Some protein surfaces offer a binder one kind of grip, either a greasy patch or a charged one. The site here, on a glutathione transferase from the limpet group Patellogastropoda, mixes both. Aromatic and aliphatic side chains sit among a crowd of acidic residues, with a few basic ones between them. A good partner has to bury greasy groups without stranding charge, and place its own charges where the target can answer them. Glutathione transferases are best known as detoxifying enzymes that attach glutathione to reactive compounds.

The binder is a nanobody, a single antibody domain that reaches its target mainly through three loops, CDR1, CDR2 and CDR3. Every structure and every verdict below is a prediction model's view of the interface, not a lab result. Residues are numbered sequentially along each chain shown.

Target: MVVYRLHYFDFAGRAEIARLLFHGAEREFDDVRYTEKEWAEFKPKTPFGVLPVLEIDGKMFGESHAIYNYLAKQFGFYGNNNLEQLEIDVVMSLMKEMEPFILEAFFETPDEKKKEELITRGFKENIPAYLRKNEKIMQDSGYFVGDKLSLADIAVYDLTNFFMRRDPNLMTPYPKLSASRKLIETYPGIAAYIKSRQK
Starting nanobody: QVQLQESGGGLVQAGGSLRLSCAASGTSLNIILQGWYRQAPGKEREFVAAITSRGKLYYADSVKGRFTISRDNAKNTVYLQMNSLKPEDTAVYYCAVRLGFEGYSPEVQYWGQGTQVTVSS

Here is the predicted structure of the unmutated complex.
């Protein structure tokens, strides 16, 4: 039996997509969540001095997107053929294109007034543009690709959760994405995970 | 525990220059941003300049063109070269670091004790 350990901090960050993949597959794993002190002790053992780290039978792997791809393939969330994998990769690429905006606006800008300006503009421009692209490619079924859950659905669900912290009504103009989010939230393993986190 | 060692403050005449330094040590977390804030008497602390782990530079409008921030990666030290100093630049200058992983972690910001910069007329 393969032993999985996912190493991260006690927040969503770059690990949440991996957690959702594990729970969606209903696969057992050690969801290891470090305090700052515990991380200080663990950091030298990691491949690159950063988290997340996926441990597979004792071997450690870094790089969050590589981890997502591996888990999605392992659990059958990465399409049934090369064309479906391309469709999933398109959704993932659109998400990655948002990273410079997210990092600058929410995390790296040191001036609070400028940070607020960037976030406010982002909700008027960057985020709606991203959501319109995803709404256009979302199927009536509520899945991005094929007829079942994939990495694409989980990734967009996680990123929209992040944006919705600022604007809980963000998704109202996007009926297909809203329906998709409900499918994800009721997906058996994921639903149990969301409930177990409790408020 | 992160420790910040500030130096370089002092008294200077208007039009003069000073160079501040801030060495960061004792951190187990990645430094995602390191920079300077200042607080003049009776005013709120304000941002001055910062450099990110990726090398992106930020400056407050009030210092743009006069101040230059740089980093020595080998020493985990940032420098603030302050030229064409004005009496309005008089303040306590605080080094600050923001720790975490590339913007997806909770913001934890640590402050130095501050170094006084006084610009006389």
């Amino acid at each position: 039996m393969v032993v999985y350990r996912l190493h991260y901090f006690d927040f969503a960050g770059r690990a949440e997509i991996a957690r959702l993949l594990f729970h969606g597959a209903e696969r057992e794993f050690d969801d290891v969540r470090y305090t700052e002190k515990e991380w200080a002790e663990f950091k030298p053992k990691t491949p690159f001095g950063v988290l997340p780290v996926l441990e597979i039978d004792g071997k450690m792997f870094g790089e969050s997107h590589a981890i997502y791809n591996y888990l999605a393939k392992q659990f059958g969330f990465y399409g049934n053929n090369n064309l479906e994998q391309l469709e999933i990769d398109v959704v993932m690429s659109l998400m990655k294109e948002m990273e410079p905006f997210i990092l600058e606006a929410f995390f790296e800008t040191p001036d609070e007034k400028k940070k607020e300006e960037l976030i406010t503009r982002g909700f008027k421009e960057n985020i709606p543009a991203y959501l319109r692209k995803n709404e256009k490619i979302m199927q009536d079924s509520g899945y991005f690709v094929g007829d079942k859950l994939s990495l694409a659905d989980i990734a967009v669900y996680d990123l929209t959760n992040f944006f919705m912290r600022r604007d809980p009504n963000l998704m109202t103009p996007y009926p297909k994405l809203s329906a998709s989010r409900k499918l994800i939230e009721t997906y058996p393993g994921i639903a149990a995970y969301i409930k177990s986190r409790q408020k | 525990q992160v420790q910040l060692q500030e130096s370089g403050g002092g008294l200077v005449q208007a039009g003069g220059s000073l160079r501040l330094s801030c060495a960061a040590s004792g951190t187990s977390l990645n430094i995602i941003l390191q920079g300077w804030y200042r607080q003049a008497p009776g005013k709120e602390r304000e941002f001055v300049a910062a450099i990110t782990s990726r090398g992106k530079l930020y400056y407050a409008d009030s210092v743009k063109g006069r101040f230059t921030i740089s980093r020595d990666n080998a020493k985990n030290t940032v420098y603030l070269q302050m030229n064409s100093l004005k009496p309005e630049d008089t303040a306590v200058y605080y080094c600050a670091v923001r720790l975490g992983f590339e913007g997806y972690s909770p913001e934890v910001q640590y402050w130095g004790q501050g170094t006084q910069v006084t610009v006389s007329s």

In the starting model, CDR1 and CDR2 cover the target's Pro110 and its acidic neighbors Glu104 and Glu108, while CDR3 reaches toward Phe9, Phe11, Arg14 and Phe107. Each variant below is compared with the parent, meaning the best design so far.

The first variant carries Y58R in CDR2 and Y110L in CDR3, and its predicted binding is level with the parent's. Tyr58 lies against the target's Thr109 and Pro110. Arg58 keeps the proline contact and forms a salt bridge with the target's Glu104, but the binder's Lys56 loses its own bridge to that same glutamate. One positive charge probably just stands in for another. Position 110 has no steady contact either way. The parent stays.

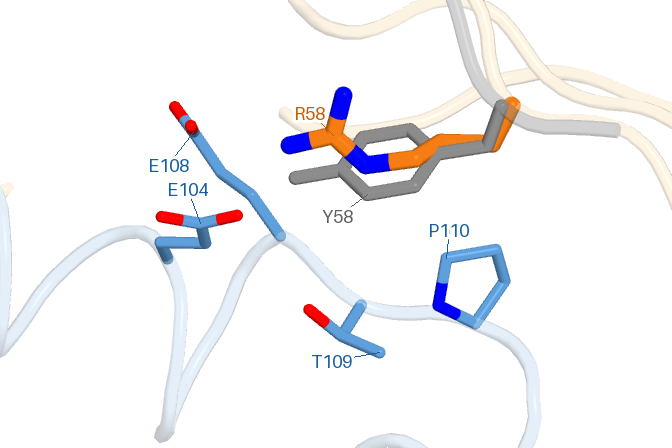
Y58R in close-up, with the old side chain in gray, the new one in orange and the target's Glu104, Glu108, Thr109 and Pro110 in blue. Here and below, any dashes link polar atoms that lie close in one sampled model; the discussion ignores those that don't recur across predictions.

Next come K56G in CDR2 and Y110G in CDR3. Predicted binding is weaker, and the parent is kept. Lys56 makes a salt bridge with the target's Glu104, which glycine, having no side chain, cannot make. That probably contributes, but the model does not settle on a placement for this variant, and the two replacements are not separated.

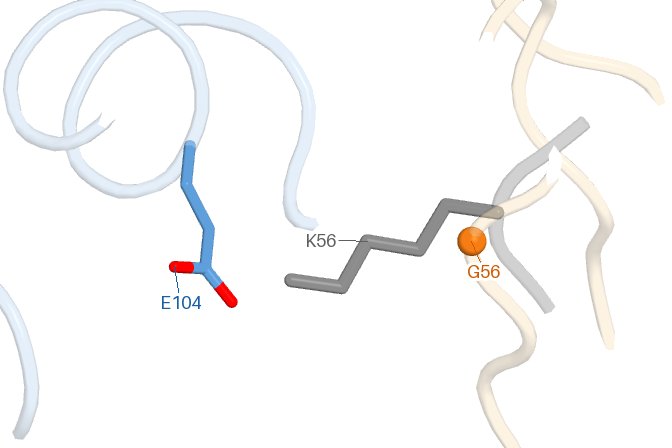
K56G in close-up, beside the target's Glu104.

T52Q in CDR2 and F101W in CDR3 are tried together, and the modelled interface neither improves nor deteriorates. Thr52 rests against the target's Glu108, while Gln52 hydrogen-bonds to it. Trp101 touches the same target residues as Phe101 did, Phe9 and Trp39, as one large aromatic replacing another plausibly would. Nearby, Tyr104 and Tyr110 of the binder gain contacts with the target's Glu99 and Glu36, and Ser28 loses its contact with Ala40. Neither replacement is carried forward.

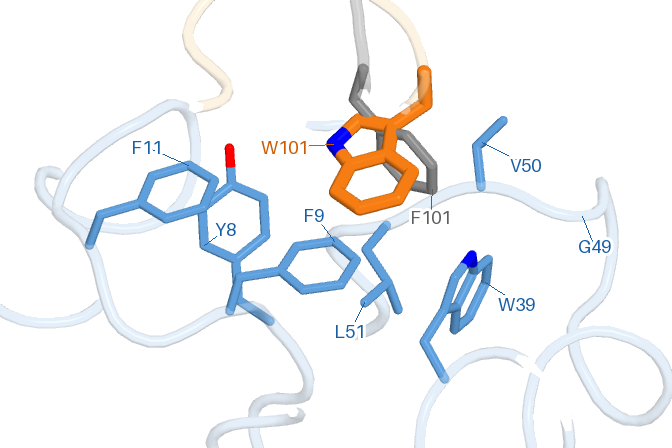
F101W in close-up, among target residues that include Phe9, Phe11 and Trp39.

Another variant combines L33A in CDR1 with R98S and Y104H in CDR3. It brings a large predicted loss, so the parent stands. In the parent, Leu33 covers the target's Pro110, the side chain of Arg98 hydrogen-bonds to the backbone of Phe107, and Tyr104 nestles among Gly13, Arg14, Ile102 and Leu103. All three replacements are smaller, so lost contact is a likely factor. With no reliable pose and three changes at once, the blame cannot be divided.

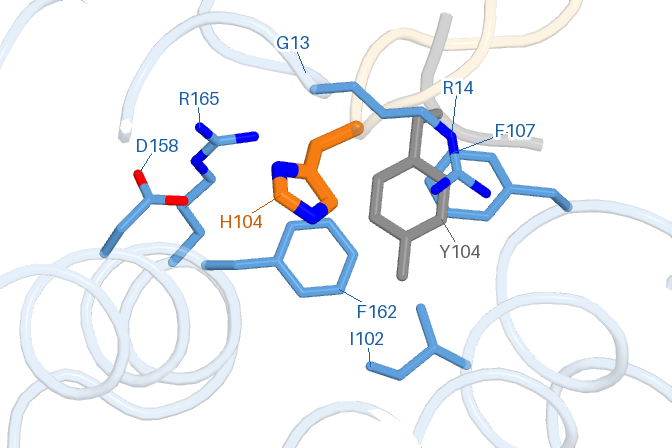
Y104H laid onto the earlier design's pose, near the target's Arg14, Ile102, Phe107 and Phe162.

Y104W, in CDR3, is tested alone, and predicted binding is unchanged. The contacts shift more than the verdict does: Trp104 leaves the surroundings of Tyr104 and only brushes the target's Phe11 and Phe107. Meanwhile the binder's Arg98 gains a hydrogen bond to the backbone of Glu108, and Tyr110 gains one to Glu36. These new polar contacts may offset the lost packing. Tyr104 remains in the parent.

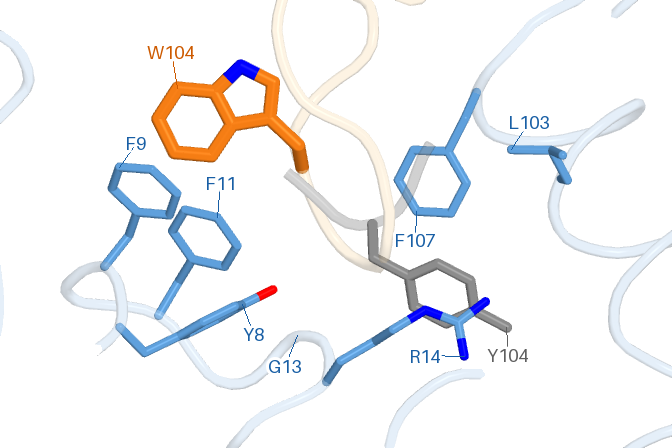
Y104W in close-up, with the target's Phe11, Arg14, Leu103 and Phe107 among the residues drawn.

S105G, also in CDR3 and also alone, makes predicted binding stronger, and it joins the parent. Ser105 sits against the target's Phe11. Gly105 makes only light contact there and with Phe107. The contacts do not explain the gain, since the replacement seems to hold the target less firmly at this spot.

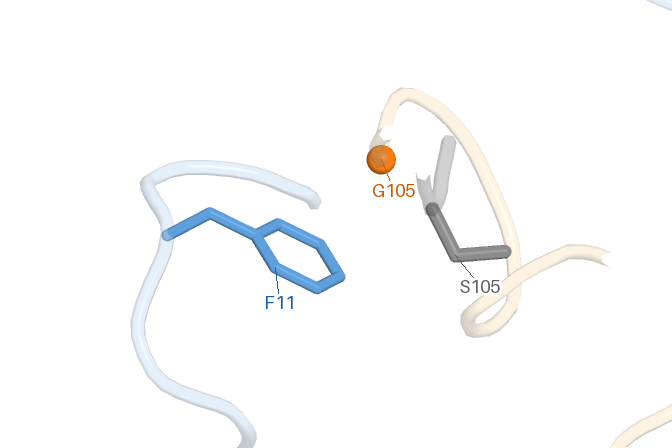
S105G in close-up, next to the target's Phe11.

With Gly105 in place, G103M and Y104M change two neighbors in CDR3. The modelled interface is about as good as before. Gly103 grazes the target's Phe107, whereas Met103 reaches Glu99, Ile102 and Phe107. Tyr104 touches Gly13 and Phe162, and Met104 keeps only the phenylalanine. What one position gains in greasy contact, the other may give back. The parent is unchanged.

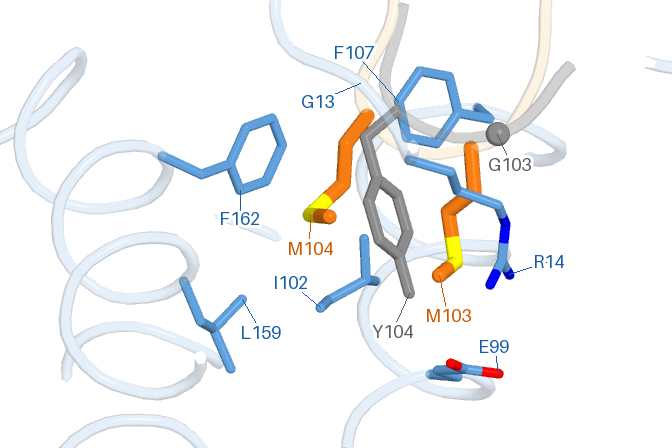
G103M and Y104M in close-up, around the target's Glu99, Ile102, Phe107 and Phe162.

Three CDR3 replacements, R98M, E102F and E107F, then arrive together, with a large predicted loss. In this parent, Arg98 hydrogen-bonds through its side chain to the backbone of the target's Phe107 and Thr109 and forms a salt bridge with Glu112. Glu102 pairs with the target's Arg14, and Glu107 with Lys115. The new side chains carry no charge and cannot form any of these salt bridges, which probably hurts. The model finds no dependable pose, and the share of each change is unknown. None is kept.

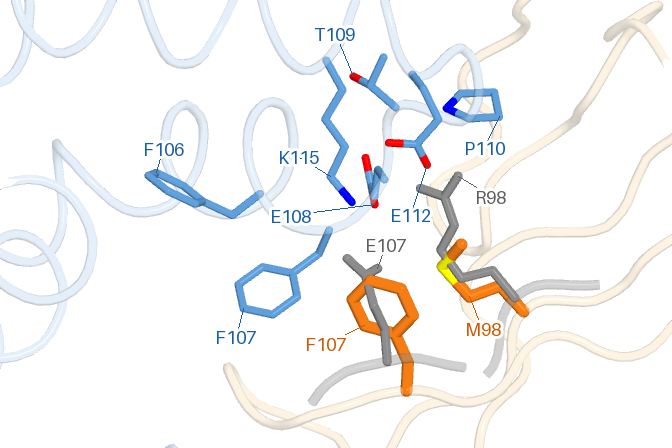
R98M and E107F in close-up, near the target's Phe107, Thr109, Glu112 and Lys115.

R98E and G103L, again in CDR3, also produce a much weaker predicted interface, and the parent carries on. R98E swaps a positive charge for a negative one beside the target's Glu112, so a salt bridge likely becomes a repulsion. Gly103 only grazes Phe107 in the parent. The variant's own pose is too uncertain to read.

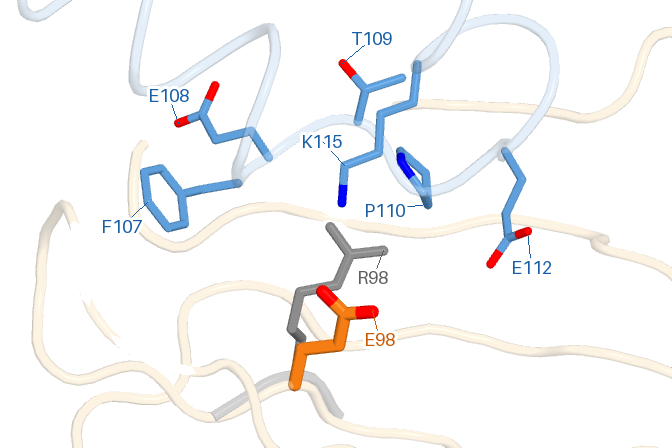
R98E in close-up, with the target's Phe107, Thr109, Glu112 and Lys115.

G103L by itself helps to separate that pair. Predicted binding matches the parent's, which points to R98E as the source of the large loss just seen. Leu103 trades a light touch on the target's Phe107 for contact with the target's own Leu103, a modest greasy contact that apparently changes little here. Gly103 stays in the parent.

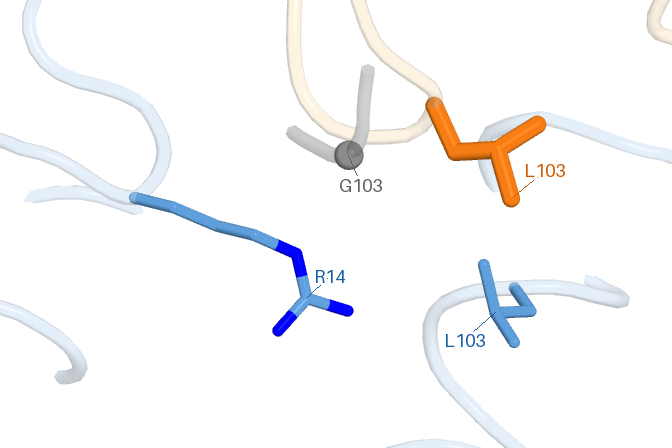
G103L in close-up, with the target's Arg14 and Leu103.

L99V and E107T are the next CDR3 pair, and the modelled interface improves. Both are carried forward. Position 99 has no steady contact before or after. Glu107 gives up its salt bridge with the target's Lys115, and Thr107 just skims Phe107. Elsewhere, the binder's Phe101 gains contact with the target's Glu36, and Tyr104 with Leu103. The contacts do not clearly account for a gain that comes with a lost salt bridge, and the credit cannot be assigned to either replacement.

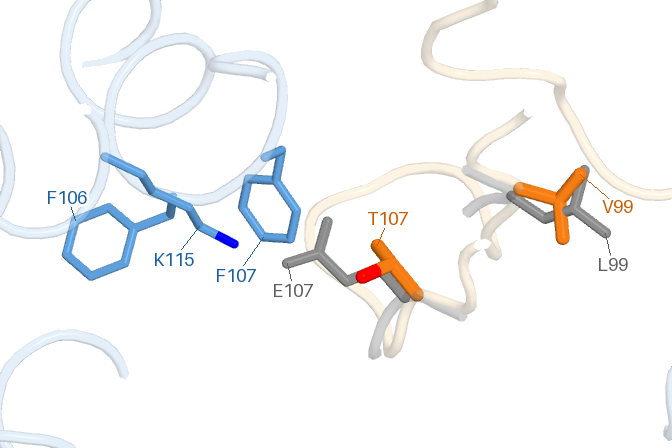
L99V and E107T in close-up, near the target's Phe107 and Lys115.

E102G now accompanies a second appearance of G103L. The pair gives a predicted gain and enters the parent. Before the change, binder residues 102 and 103 both hydrogen-bond through their backbones to the target's Tyr8, and Glu102 also touches Val50. Afterward Gly102 merely grazes Phe107, while Leu103 lies against the target's Arg14, Glu99, Ile102, Leu103 and Phe107. Tyr104 also shifts, reaching Gly13, Leu159 and Phe162. The broader greasy contact probably helps. Since G103L alone was neutral in an earlier parent, the partner or the background may matter.

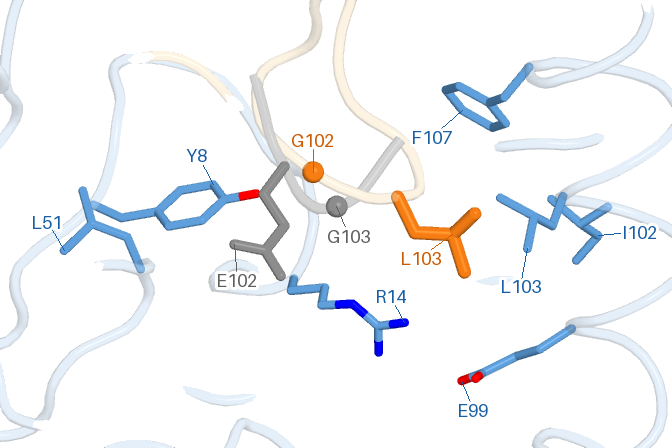
E102G and G103L in close-up, with the target's Tyr8, Arg14, Ile102, Leu103 and Phe107.

Q34R in CDR1 and F101P in CDR3 leave predicted binding where it was, and neither is adopted. Position 34 makes no steady contact as glutamine or arginine. Pro101 rests on the target's Phe9 and Phe11, just as Phe101 does, so a smaller greasy residue seems able to cover the same spot.

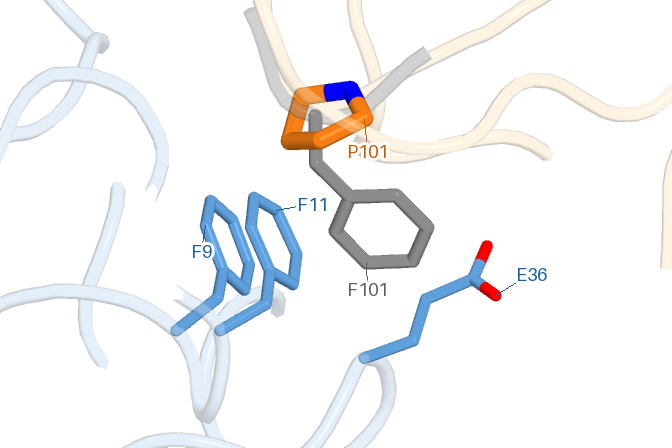
F101P in close-up, against the target's Phe9, Phe11 and Glu36.

F101P returns with N30G in CDR1 and S53G in CDR2. This time predicted binding is stronger, and all three replacements join the parent. Pro101 again keeps the contacts with Phe9 and Phe11. Asn30 loses a faint touch on the target's Val50, and position 53 has no steady contact in either form. Arg54 of the binder gains packing on Glu108 as Leu33 loses it. These small shifts do not explain the improvement, and no single replacement can claim it.

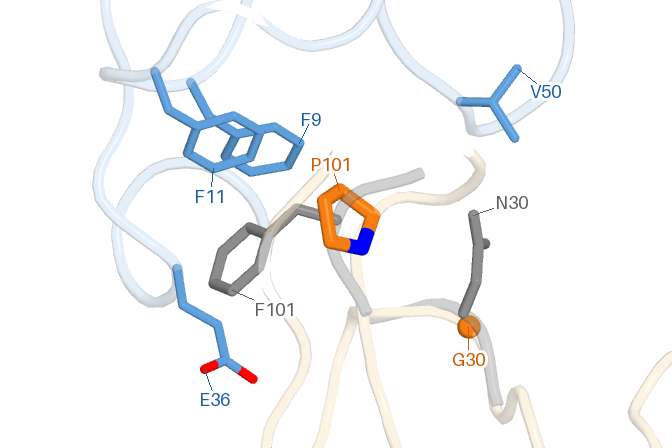
F101P and N30G in close-up, with the target's Phe9, Phe11, Glu36 and Val50.

L103K and P106M, both in CDR3, bring a large predicted loss, and the parent is retained. Leu103 sits among the target's Arg14, Glu99, Ile102, Leu103 and Phe107, while Lys103 barely meets Phe11. Met106 has no steady contact, although Pro106 covers that phenylalanine. Tyr104 also loses Ile102 and Leu159. A charged side chain probably suits this greasy pocket poorly, but the two changes are not separated.

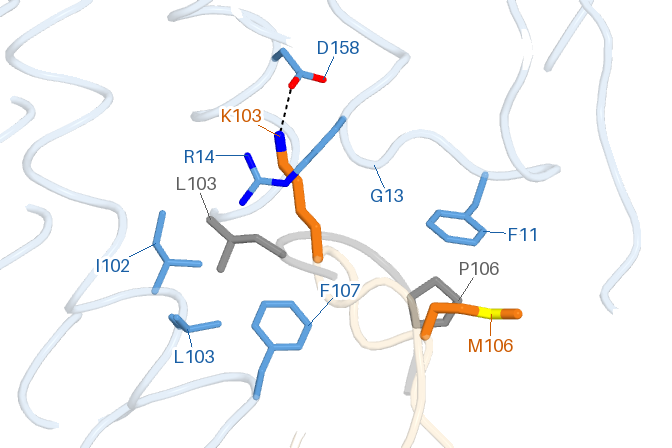
L103K and P106M in close-up, near the target's Phe11, Arg14, Ile102, Leu103 and Phe107.

The best design is therefore the parent that includes N30G, S53G, L99V, F101P, E102G, G103L, S105G and E107T. Its predicted binding is far stronger than the starting nanobody's, and the model is confident of its interface.

Final nanobody: QVQLQESGGGLVQAGGSLRLSCAASGTSLGIILQGWYRQAPGKEREFVAAITGRGKLYYADSVKGRFTISRDNAKNTVYLQMNSLKPEDTAVYYCAVRVGPGLYGPTVQYWGQGTQVTVSS

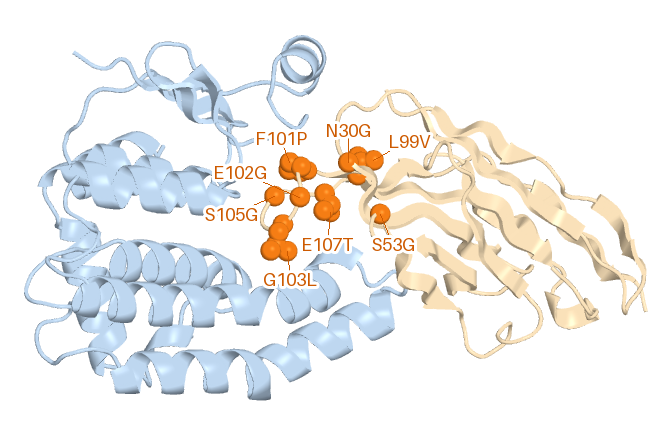
The whole final complex, with the target in pale blue, the binder in pale orange and the side chains that differ from the start as orange spheres.

What does this target want from a binder? Above all, the predictions favor a positive, hydrogen-bonding side chain at position 98. Arginine there meets the target's Glu112 and the backbone of Phe107 and Thr109. Every variant that loses it fares far worse, and the glutamate case is the clearest. In CDR2, Arg54 and Lys56 answer the target's acidic Glu108 and Glu104. A positive charge near Glu104 looks useful, and it can apparently come from position 58 instead of 56.

Between these charges, the predictions favor greasy contact. Leu33 covers Pro110, and Pro101 and Pro106 cover the target's phenylalanines, where position 101 also accepts larger aromatics. Leucine at 103 fits the patch around Ile102 and Phe107, though its benefit appears only alongside E102G. Position 104 tolerates tyrosine, tryptophan and, with Met103, methionine. Glycine at 105 is favored on its own evidence, even though its contacts do not say why.

The things to avoid are a negative charge at 98 and, with less certainty, lysine at 103 or the loss of Lys56 without a substitute. Salt bridges are not all equally valuable either: the one from Glu107 to Lys115 disappears in a variant that improves. A contact is a clue to predicted binding, not a guarantee of it.